Substitutions in a nanobody against a lactococcin 972 family bacteriocin

The target was a lactococcin 972 family bacteriocin from Micrococcales.

Target sequence: MATAETSWVGGGYWDRGADNKDVWSFYDHATKVHKASTLGREGTKSSGWIQPGKRAISIQLVKLSGNRAYYDFK

Starting nanobody, numbered sequentially along the chain: EVQLVESGGGTVQPGGSLRLSCEVSGTISRIFAMGWDRQAPGKQRELVATIFSSGSRNYADSVKGRFAISRDKDKNTVYLEMNNLKPEDTAVYYCDVAFRSVGNPDAYLSWGQGTQVTVSS

This is the structural model for those sequences.
Amino acid sequence: MATAETSWVGGGYWDRGADNKDVWSFYDHATKVHKASTLGREGTKSSGWIQPGKRAISIQLVKLSGNRAYYDFK
Amino acid sequence: EVQLVESGGGTVQPGGSLRLSCEVSGTISRIFAMGWDRQAPGKQRELVATIFSSGSRNYADSVKGRFAISRDKDKNTVYLEMNNLKPEDTAVYYCDVAFRSVGNPDAYLSWGQGTQVTVSS
């Protein structure tokens, strides 16, 4: 079952979702150091802290359940 | 293996318009996002516009209202319509894609070689 959502959150643009194969998180922020993360087959996978104006991404294969997407900023 | 081919760059006067295209080809099983970055001489590469697989679009503040990103899913082609161009828009514009290849569990972020956009009197 596939889901995909996009929201303006924390002053940035967060696109995230999951389907039967992938879990993903994209978080763009024009002014703050920011991060995108996922919880999936490899556990928590992080983009690391990304400078303003650049893309933060996390993509991995899903596990059976409990796949999640996250964003953060400083 | 993927190939990204940008086109549509050129020189225009302030207030002019250009339409950039980027065709993505190769053994792709899934595209997560497509977009455009730009880099002016002596500056860092910066995101300009993104179109996500959901259809949602995001733009840098400096281009909001002037640029429009769109995608043709039949061709895996992304476009950037640039209107009311200004000298500060002068840069090399790169398309980018976040994708997974057929038969590969890893996902990738790739960029094209770029197309020059010059806005000058």
């Amino acid at each position: 079952m596939a889901t995909a959502e996009t929201s303006w959150v924390g002053g940035g643009y967060w696109d995230r979702g999951a389907d039967n194969k992938d879990v993903w998180s994209f978080y763009d922020h024009a002014t703050k150091v920011h991060k995108a993360s996922t919880l999936g087959r490899e556990g928590t996978k992080s983009s690391g802290w990304i400078q303003p104006g650049k893309r933060a991404i996390s993509i991995q294969l899903v596990k059976l359940s409990g796949n999640r997407a996250y964003y953060d900023f400083k | 293996e993927v190939q990204l081919v940008e086109s549509g760059g050129g020189t225009v006067q302030p207030g002019g318009s250009l339409r950039l295209s980027c065709e993505v080809s190769g053994t792709i099983s899934r595209i997560f996002a497509m977009g455009w970055d730009r880099q002016a001489p002596g500056k860092q590469r910066e995101l300009v516009a993104t179109i996500f697989s959901s259809g949602s679009r995001n733009y840098a503040d400096s281009v909001k209202g002037r640029f429009a990103i769109s995608r043709d899913k039949d061709k895996n082609t992304v476009y950037l319509e640039m209107n009311n161009l200004k000298p500060e828009d002068t840069a090399v514009y790169y398309c980018d894609v976040a994708f997974r290849s057929v038969g590969n569990p890893d996902a990738y972020l790739s960029w094209g070689q770029g197309t020059q956009v010059t806005v000058s009197s």

All structures and binding effects described here were predicted by computation, and none was measured.

Mutant 1 combined F52N and S54N in CDR2 with A98M in CDR3, and predicted affinity decreased sharply. In the starting design, Phe52 had rested against the target's Tyr13, Asp15 and Phe26, Ser54 had hydrogen-bonded to Asp15, and Ala98 had touched Phe26. The mutant could not be placed reliably on the target, so its contacts offered no explanation. The starting design remained the parent.

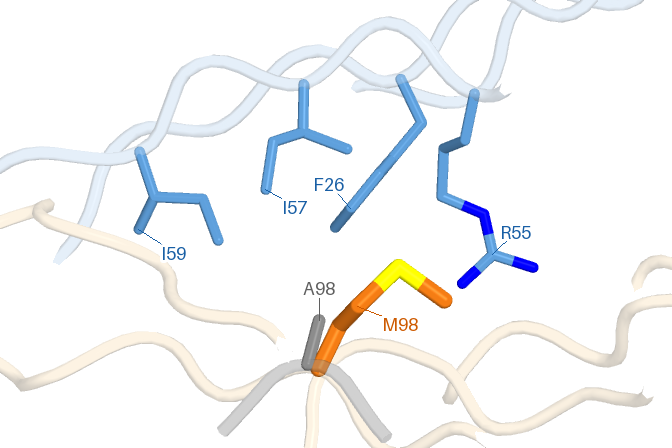
A98M overlaid on the parent's pose, with the old side chain gray, the new one orange, and target Phe26, Arg55, Ile57 and Ile59 blue. These views use one predicted model apiece and draw its polar contacts as dashes; the text counts only contacts that most of the models share.

Mutant 2 carried A33I in CDR1, and the modelled interface improved. Ala33 had reached only the target's Phe26, whereas Ile33 lay against Arg55 as well. The larger branched side chain probably filled space between the aromatic ring and the arginine, outweighing the lost contact between binder Ala98 and Phe26. This mutant became the parent.

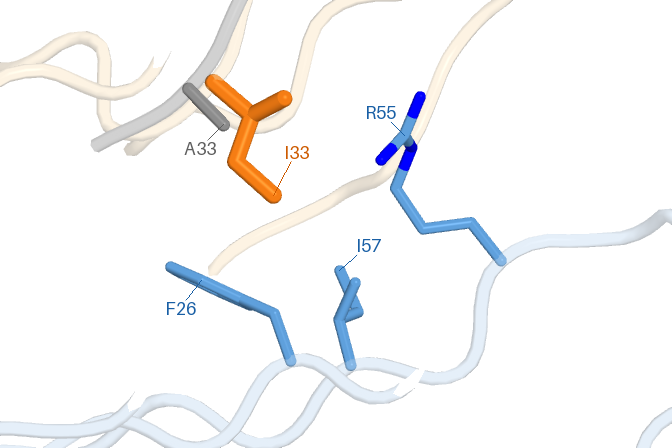
A33I beside target Phe26, Arg55 and Ile57.

Mutant 3, with S54T and N58P in CDR2 and L109Q in CDR3, came out ahead in the prediction. Ser54 had no consistent partner in this parent, but Thr54 sat against the target's Ala4 and Glu5 and hydrogen-bonded to Thr6. Pro58 kept the contact with target Tyr13, and position 109 moved from target Arg55 to Ile57. Nearby, binder Ser53 gained hydrogen bonds to Asp15, and Phe52 exchanged Phe26 for Thr6. CDR2 seemed better seated on the target's strands, though no single substitution could be credited. All three were carried forward.

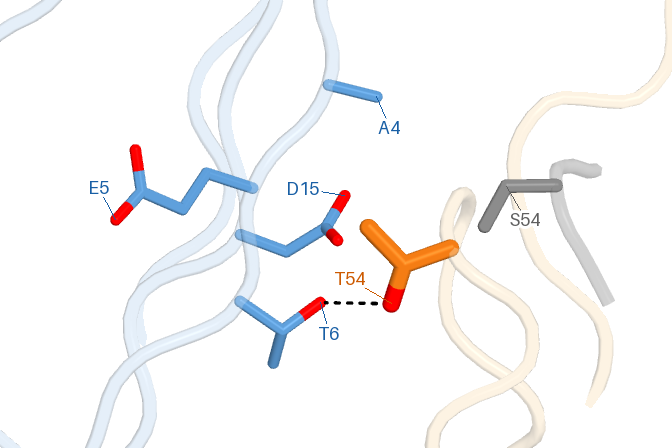
S54T with target Ala4, Glu5, Thr6 and Asp15.

Mutant 4 paired S53L in CDR2 with R100Y in CDR3 and was predicted to be severely damaging. Leu53 still touched the target's Trp24 but lacked serine's hydrogen bonds to Asp15. Tyr100 leaned on target Ile59, giving up arginine's salt bridge to Asp22. The nanobody also shifted, and its framework Leu47 left target Lys54. Either polar loss could have contributed, and the parent was kept.

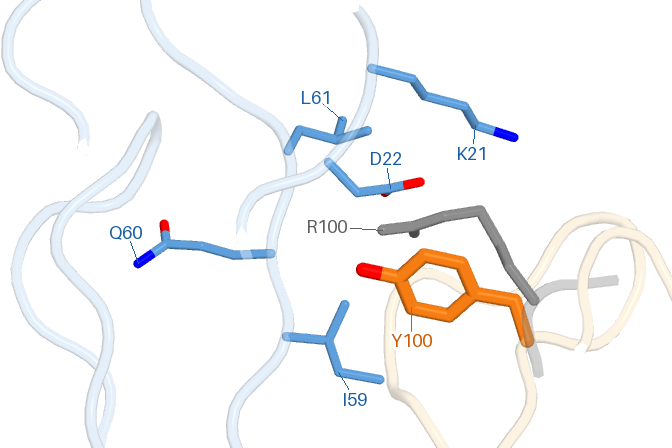
R100Y among target Lys21, Asp22, Ile59, Gln60 and Leu61.

Mutant 5 introduced P58Y in CDR2, and the modelled interface deteriorated markedly. Tyrosine, like proline, contacted the target's Tyr13. However, binder Leu47 lost its packing against Gly53 and Lys54, and Ser56 left Thr6. The bulky ring may have displaced neighbouring parts of the binder, at a cost that a new salt bridge from Asp106 to target Lys45 did not repay.

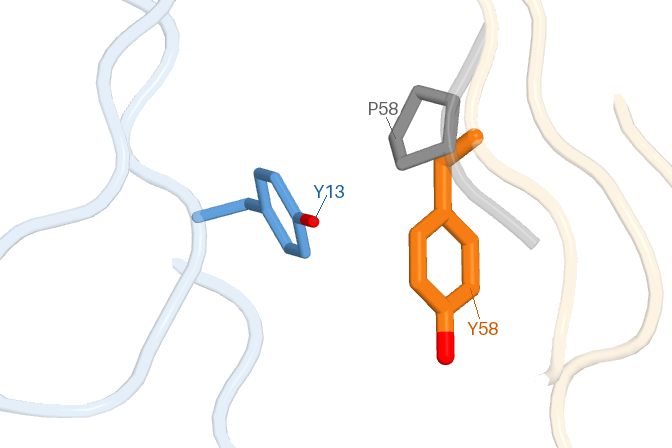
P58Y next to target Tyr13.

Mutant 6 joined F32T with the reversion I33A, both in CDR1, and came out far behind in the prediction. Phe32 had spanned the target's Asp22, Trp24, Phe26 and Ile59, while Ile33 had covered Phe26 and Arg55. No dependable binding arrangement emerged. Shrinking both side chains plausibly removed too much cover from this largely hydrophobic patch.

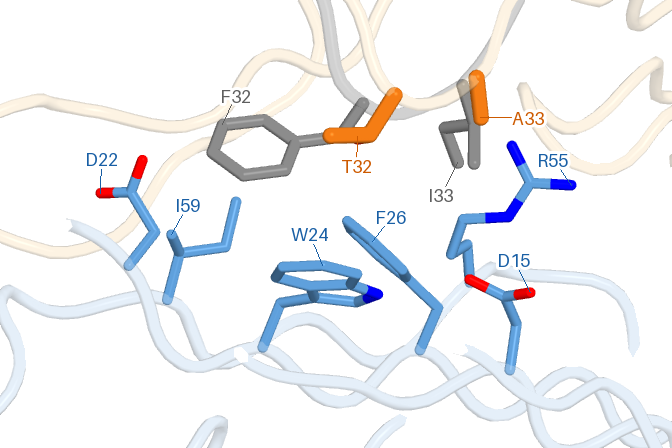
F32T and I33A overlaid on the parent's pose, with target Asp15, Asp22, Trp24, Phe26, Arg55 and Ile59.

Mutant 7 carried T54I in CDR2, and predicted affinity decreased. Isoleucine preserved the packing against the target's Ala4 and Glu5 but had no hydroxyl to offer Thr6. Binder Ser53 also lost its backbone hydrogen bond to Asp15, Phe52 left Tyr13, and Phe32 left Trp24. Since both side chains are branched, the result suggested that threonine's hydroxyl or smaller size helped position the loop.

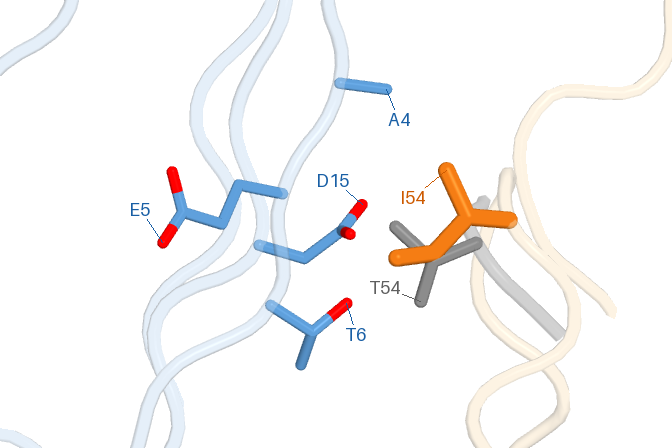
T54I facing target Ala4, Glu5, Thr6 and Asp15.

Mutant 8 made I33A, T54S and Q109R, one in each CDR, and the modelled interface deteriorated greatly. Ala33 no longer reached the target's Arg55. Ser54 turned from Ala4, Glu5 and Thr6 to hydrogen-bond with target Asp15, which lost its bonds to binder Ser53. Arg109 stayed against target Ile57 and added a hydrogen bond to the Arg55 backbone. The reversions may have undone earlier gains, although harm from Arg109 could not be excluded.

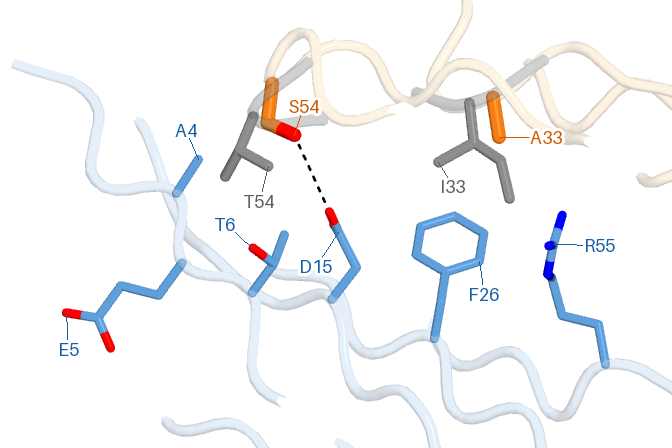
T54S and I33A with target Ala4, Glu5, Thr6, Asp15, Phe26 and Arg55.

Mutant 9, with R30I in CDR1 and P105F in CDR3, was predicted to be damaging. Arg30 had formed salt bridges with the target's Asp19 and Asp22, which the uncharged Ile30 only grazed. Phe105 reached target Leu61, where proline had made no lasting contact. Losing the charge pairing probably cost more than any benefit from the added packing.

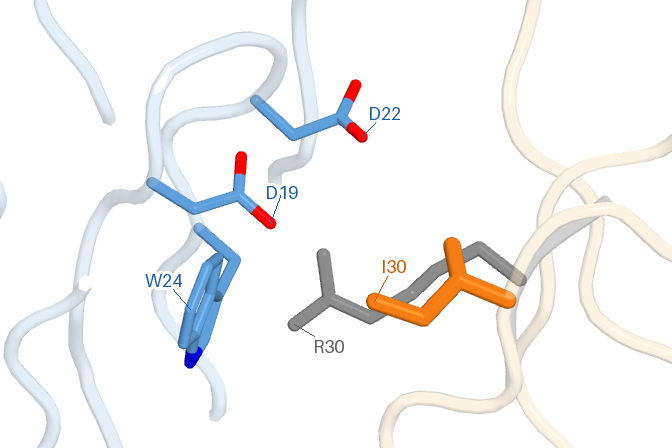
R30I near target Asp19, Asp22 and Trp24.

Mutant 10 combined R30K in CDR1 with F99L in CDR3, and predicted affinity increased. Lys30 kept the salt bridges to the target's Asp19 and Asp22, consistent with either positive side chain suiting this acidic patch. Neither Phe99 nor Leu99 engaged the target persistently. The contacts therefore did not explain the gain or show which substitution produced it. Both were carried into the new parent.

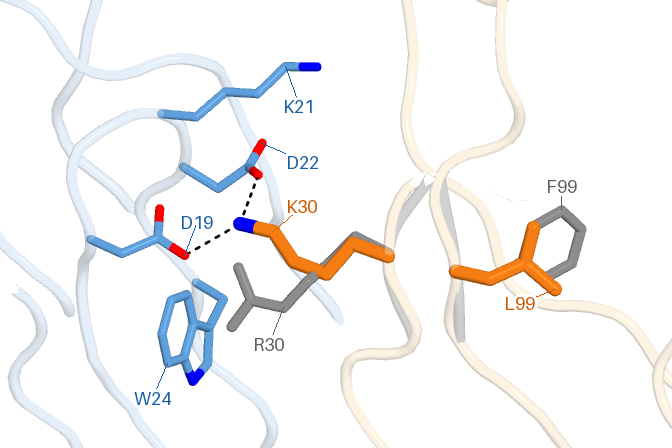
R30K and F99L with target Asp19, Lys21, Asp22 and Trp24.

Mutant 11 placed D96Y at the base of CDR3, and predicted affinity decreased steeply. Asp96 had made a salt bridge with the target's Arg55. Tyr96 could lie against that arginine but could not balance its charge, and the nanobody adopted a different orientation. The salt bridge had probably anchored the complex, though tyrosine's bulk may also have interfered.

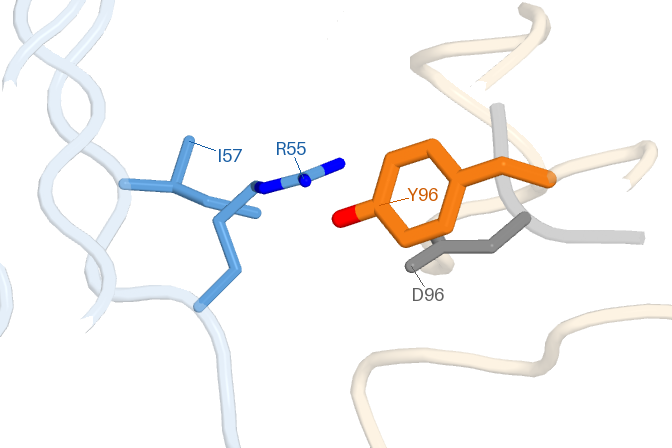
D96Y beside target Arg55 and Ile57.

Mutant 12 carried F32M in CDR1 and S53N in CDR2 and fell far behind in the prediction. Met32 retained the target's Trp24, Phe26 and Ile59 but not Asp22. Asn53 held none of serine's contacts with target Asp15 and Trp24, and binder Phe52 left Tyr13. Polarity alone seemed insufficient at position 53, but the missing ring at 32 could have shared the blame.

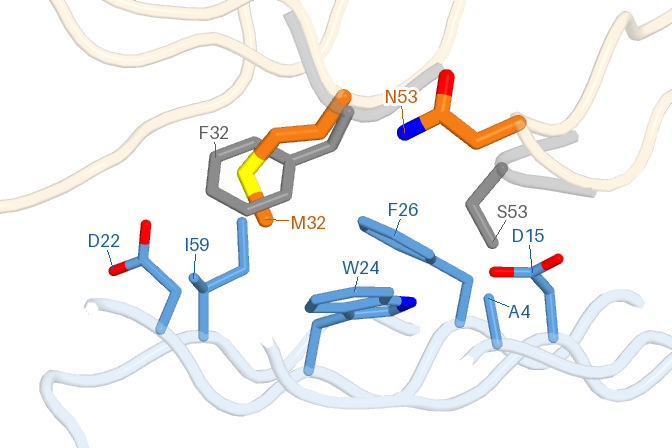
F32M and S53N with target Ala4, Asp15, Asp22, Trp24, Phe26 and Ile59.

Mutant 13 made the reversions K30R in CDR1 and T54S in CDR2, and the modelled interface deteriorated. Arg30 still paired with the target's Asp19 and Asp22, and this time Ser54 preserved threonine's contacts, including the hydrogen bond to Thr6. The losses lay elsewhere, in binder Leu47's packing against Gly53 and Lys54 and Phe52's against Tyr13. This hinted at a subtle change in seating, which could not be assigned to either substitution.

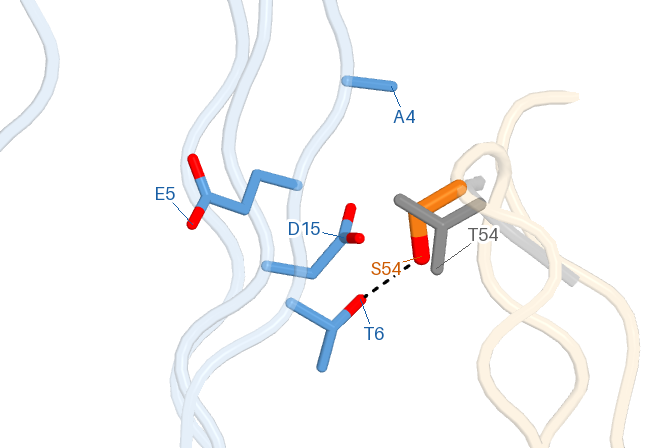
T54S alongside target Ala4, Glu5, Thr6 and Asp15.

Mutant 14 introduced F32N in CDR1, which was predicted to be highly damaging. With a small amide replacing the ring that had covered the target's Asp22, Trp24, Phe26 and Ile59, the nanobody's placement became uncertain. As a lone substitution, it gave the clearest evidence that this patch probably needed a large hydrophobic partner.

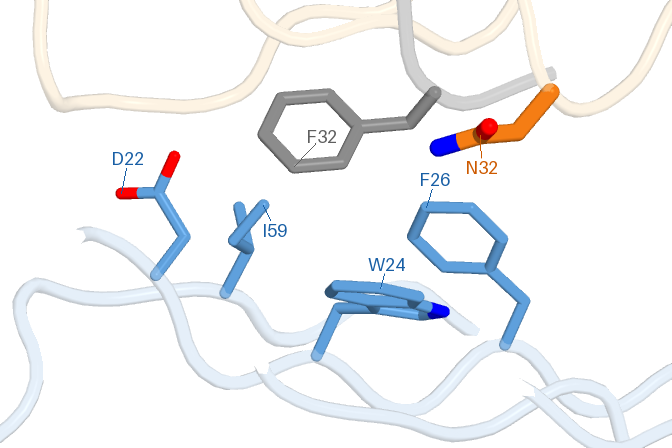
F32N with target Asp22, Trp24, Phe26 and Ile59.

Mutant 15 carried R100V in CDR3 and came out behind in the prediction. Arg100 had formed a salt bridge with the target's Asp22 while lying near the similarly charged Lys21. The short Val100 merely brushed Lys21 and Ile59. The attraction to Asp22 apparently mattered more than any repulsion from the lysine.

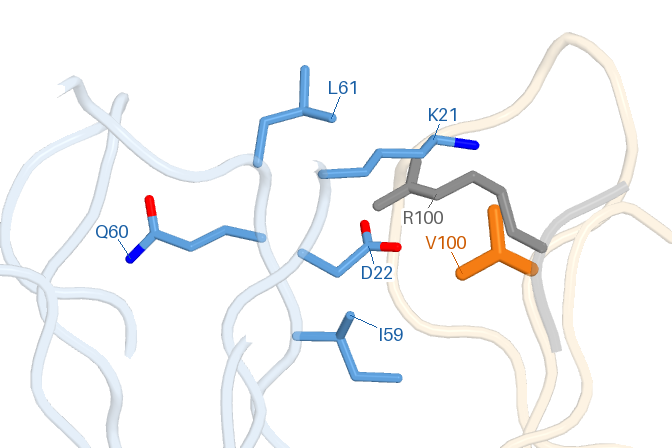
R100V near target Lys21, Asp22, Ile59, Gln60 and Leu61.

Mutant 16 paired F52Y with S56E, both in CDR2, and was predicted to be tolerated, with essentially no change. Tyr52 kept the ring's contacts with the target's Thr6, Tyr13 and Asp15 and added a hydrogen bond to Asp28. Glu56 touched Thr6 as serine had, while binder Gln109 left Ile57. The new bond brought no net gain in this pairing, perhaps because polar groups must give up water to meet each other. The parent was retained.

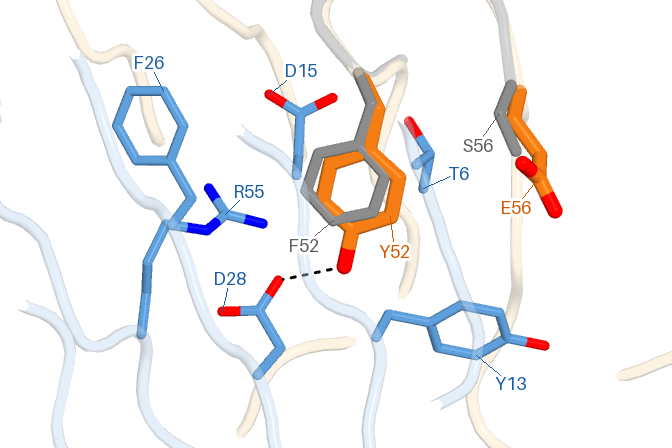
F52Y and S56E with target Thr6, Tyr13, Asp15, Phe26, Asp28 and Arg55.

Mutant 17 combined S53Q in CDR2 with R100K in CDR3, and predicted affinity decreased. Lys100 maintained the salt bridge to the target's Asp22. Gln53 lost the hydrogen bonds to Asp15 and scarcely reached Trp24, and binder Phe52 again left Tyr13. Position 53 was the likelier cause, given that leucine and asparagine had lost the same bonds, though it was never changed alone.

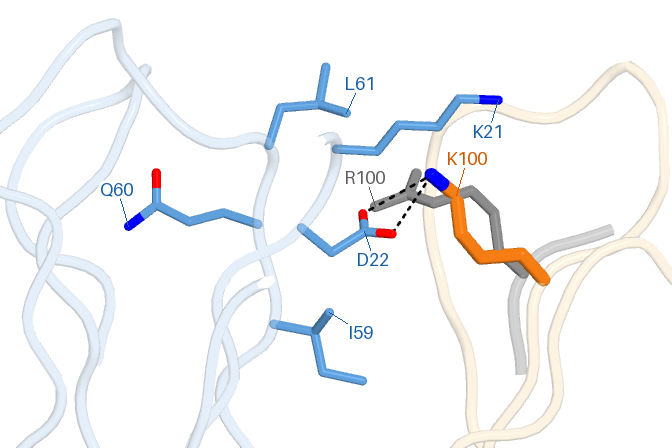
R100K among target Lys21, Asp22, Ile59, Gln60 and Leu61.

The best design overall was mutant 10, which carried R30K, A33I, S54T, N58P, F99L and L109Q. It came out far ahead of the starting nanobody in the prediction, and its interface was modelled with confidence.

Final sequence: EVQLVESGGGTVQPGGSLRLSCEVSGTISKIFIMGWDRQAPGKQRELVATIFSTGSRPYADSVKGRFAISRDKDKNTVYLEMNNLKPEDTAVYYCDVALRSVGNPDAYQSWGQGTQVTVSS

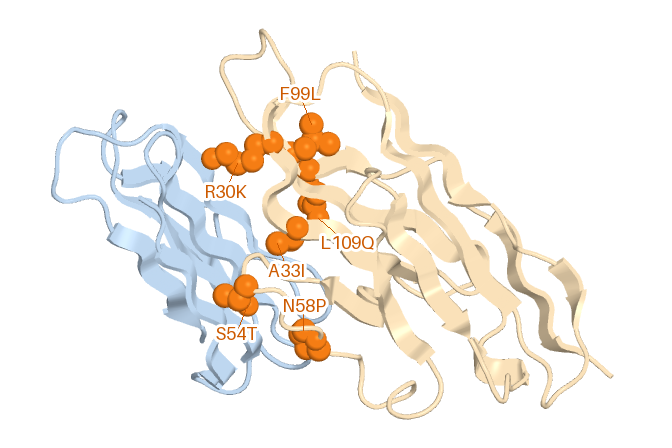
The whole final complex, with the target pale blue, the binder pale orange, and side chains that differ from the start as orange spheres.

Taken together, the predictions favored a binder with a hydrophobic centre flanked by matched charges. In CDR1, that meant phenylalanine at 32 over the target's Trp24, Phe26 and Ile59, and isoleucine at 33 against Phe26 and Arg55. Around these, they favored a positive side chain at 30 for target Asp19 and Asp22, arginine at 100 for Asp22, and aspartate at 96 for Arg55.

In CDR2, the preferred residues were an aromatic ring at 52, a small serine at 53 bonded to target Asp15, threonine at 54 bonded to Thr6, and a compact proline at 58 against Tyr13. Support for positions 30, 52 and 53 came only from combined substitutions. Binder Leu47 and Thr50 also held the target's loop from Gly53 to Arg55, but were never varied.

The predictions argued against small or polar residues at 32, alanine at 33, uncharged replacements for the salt-bridging residues, and bulkier side chains at 53, 54 or 58. A new contact was not in itself a predicted gain, particularly when it came with the loss of an existing salt bridge or hydrogen bond.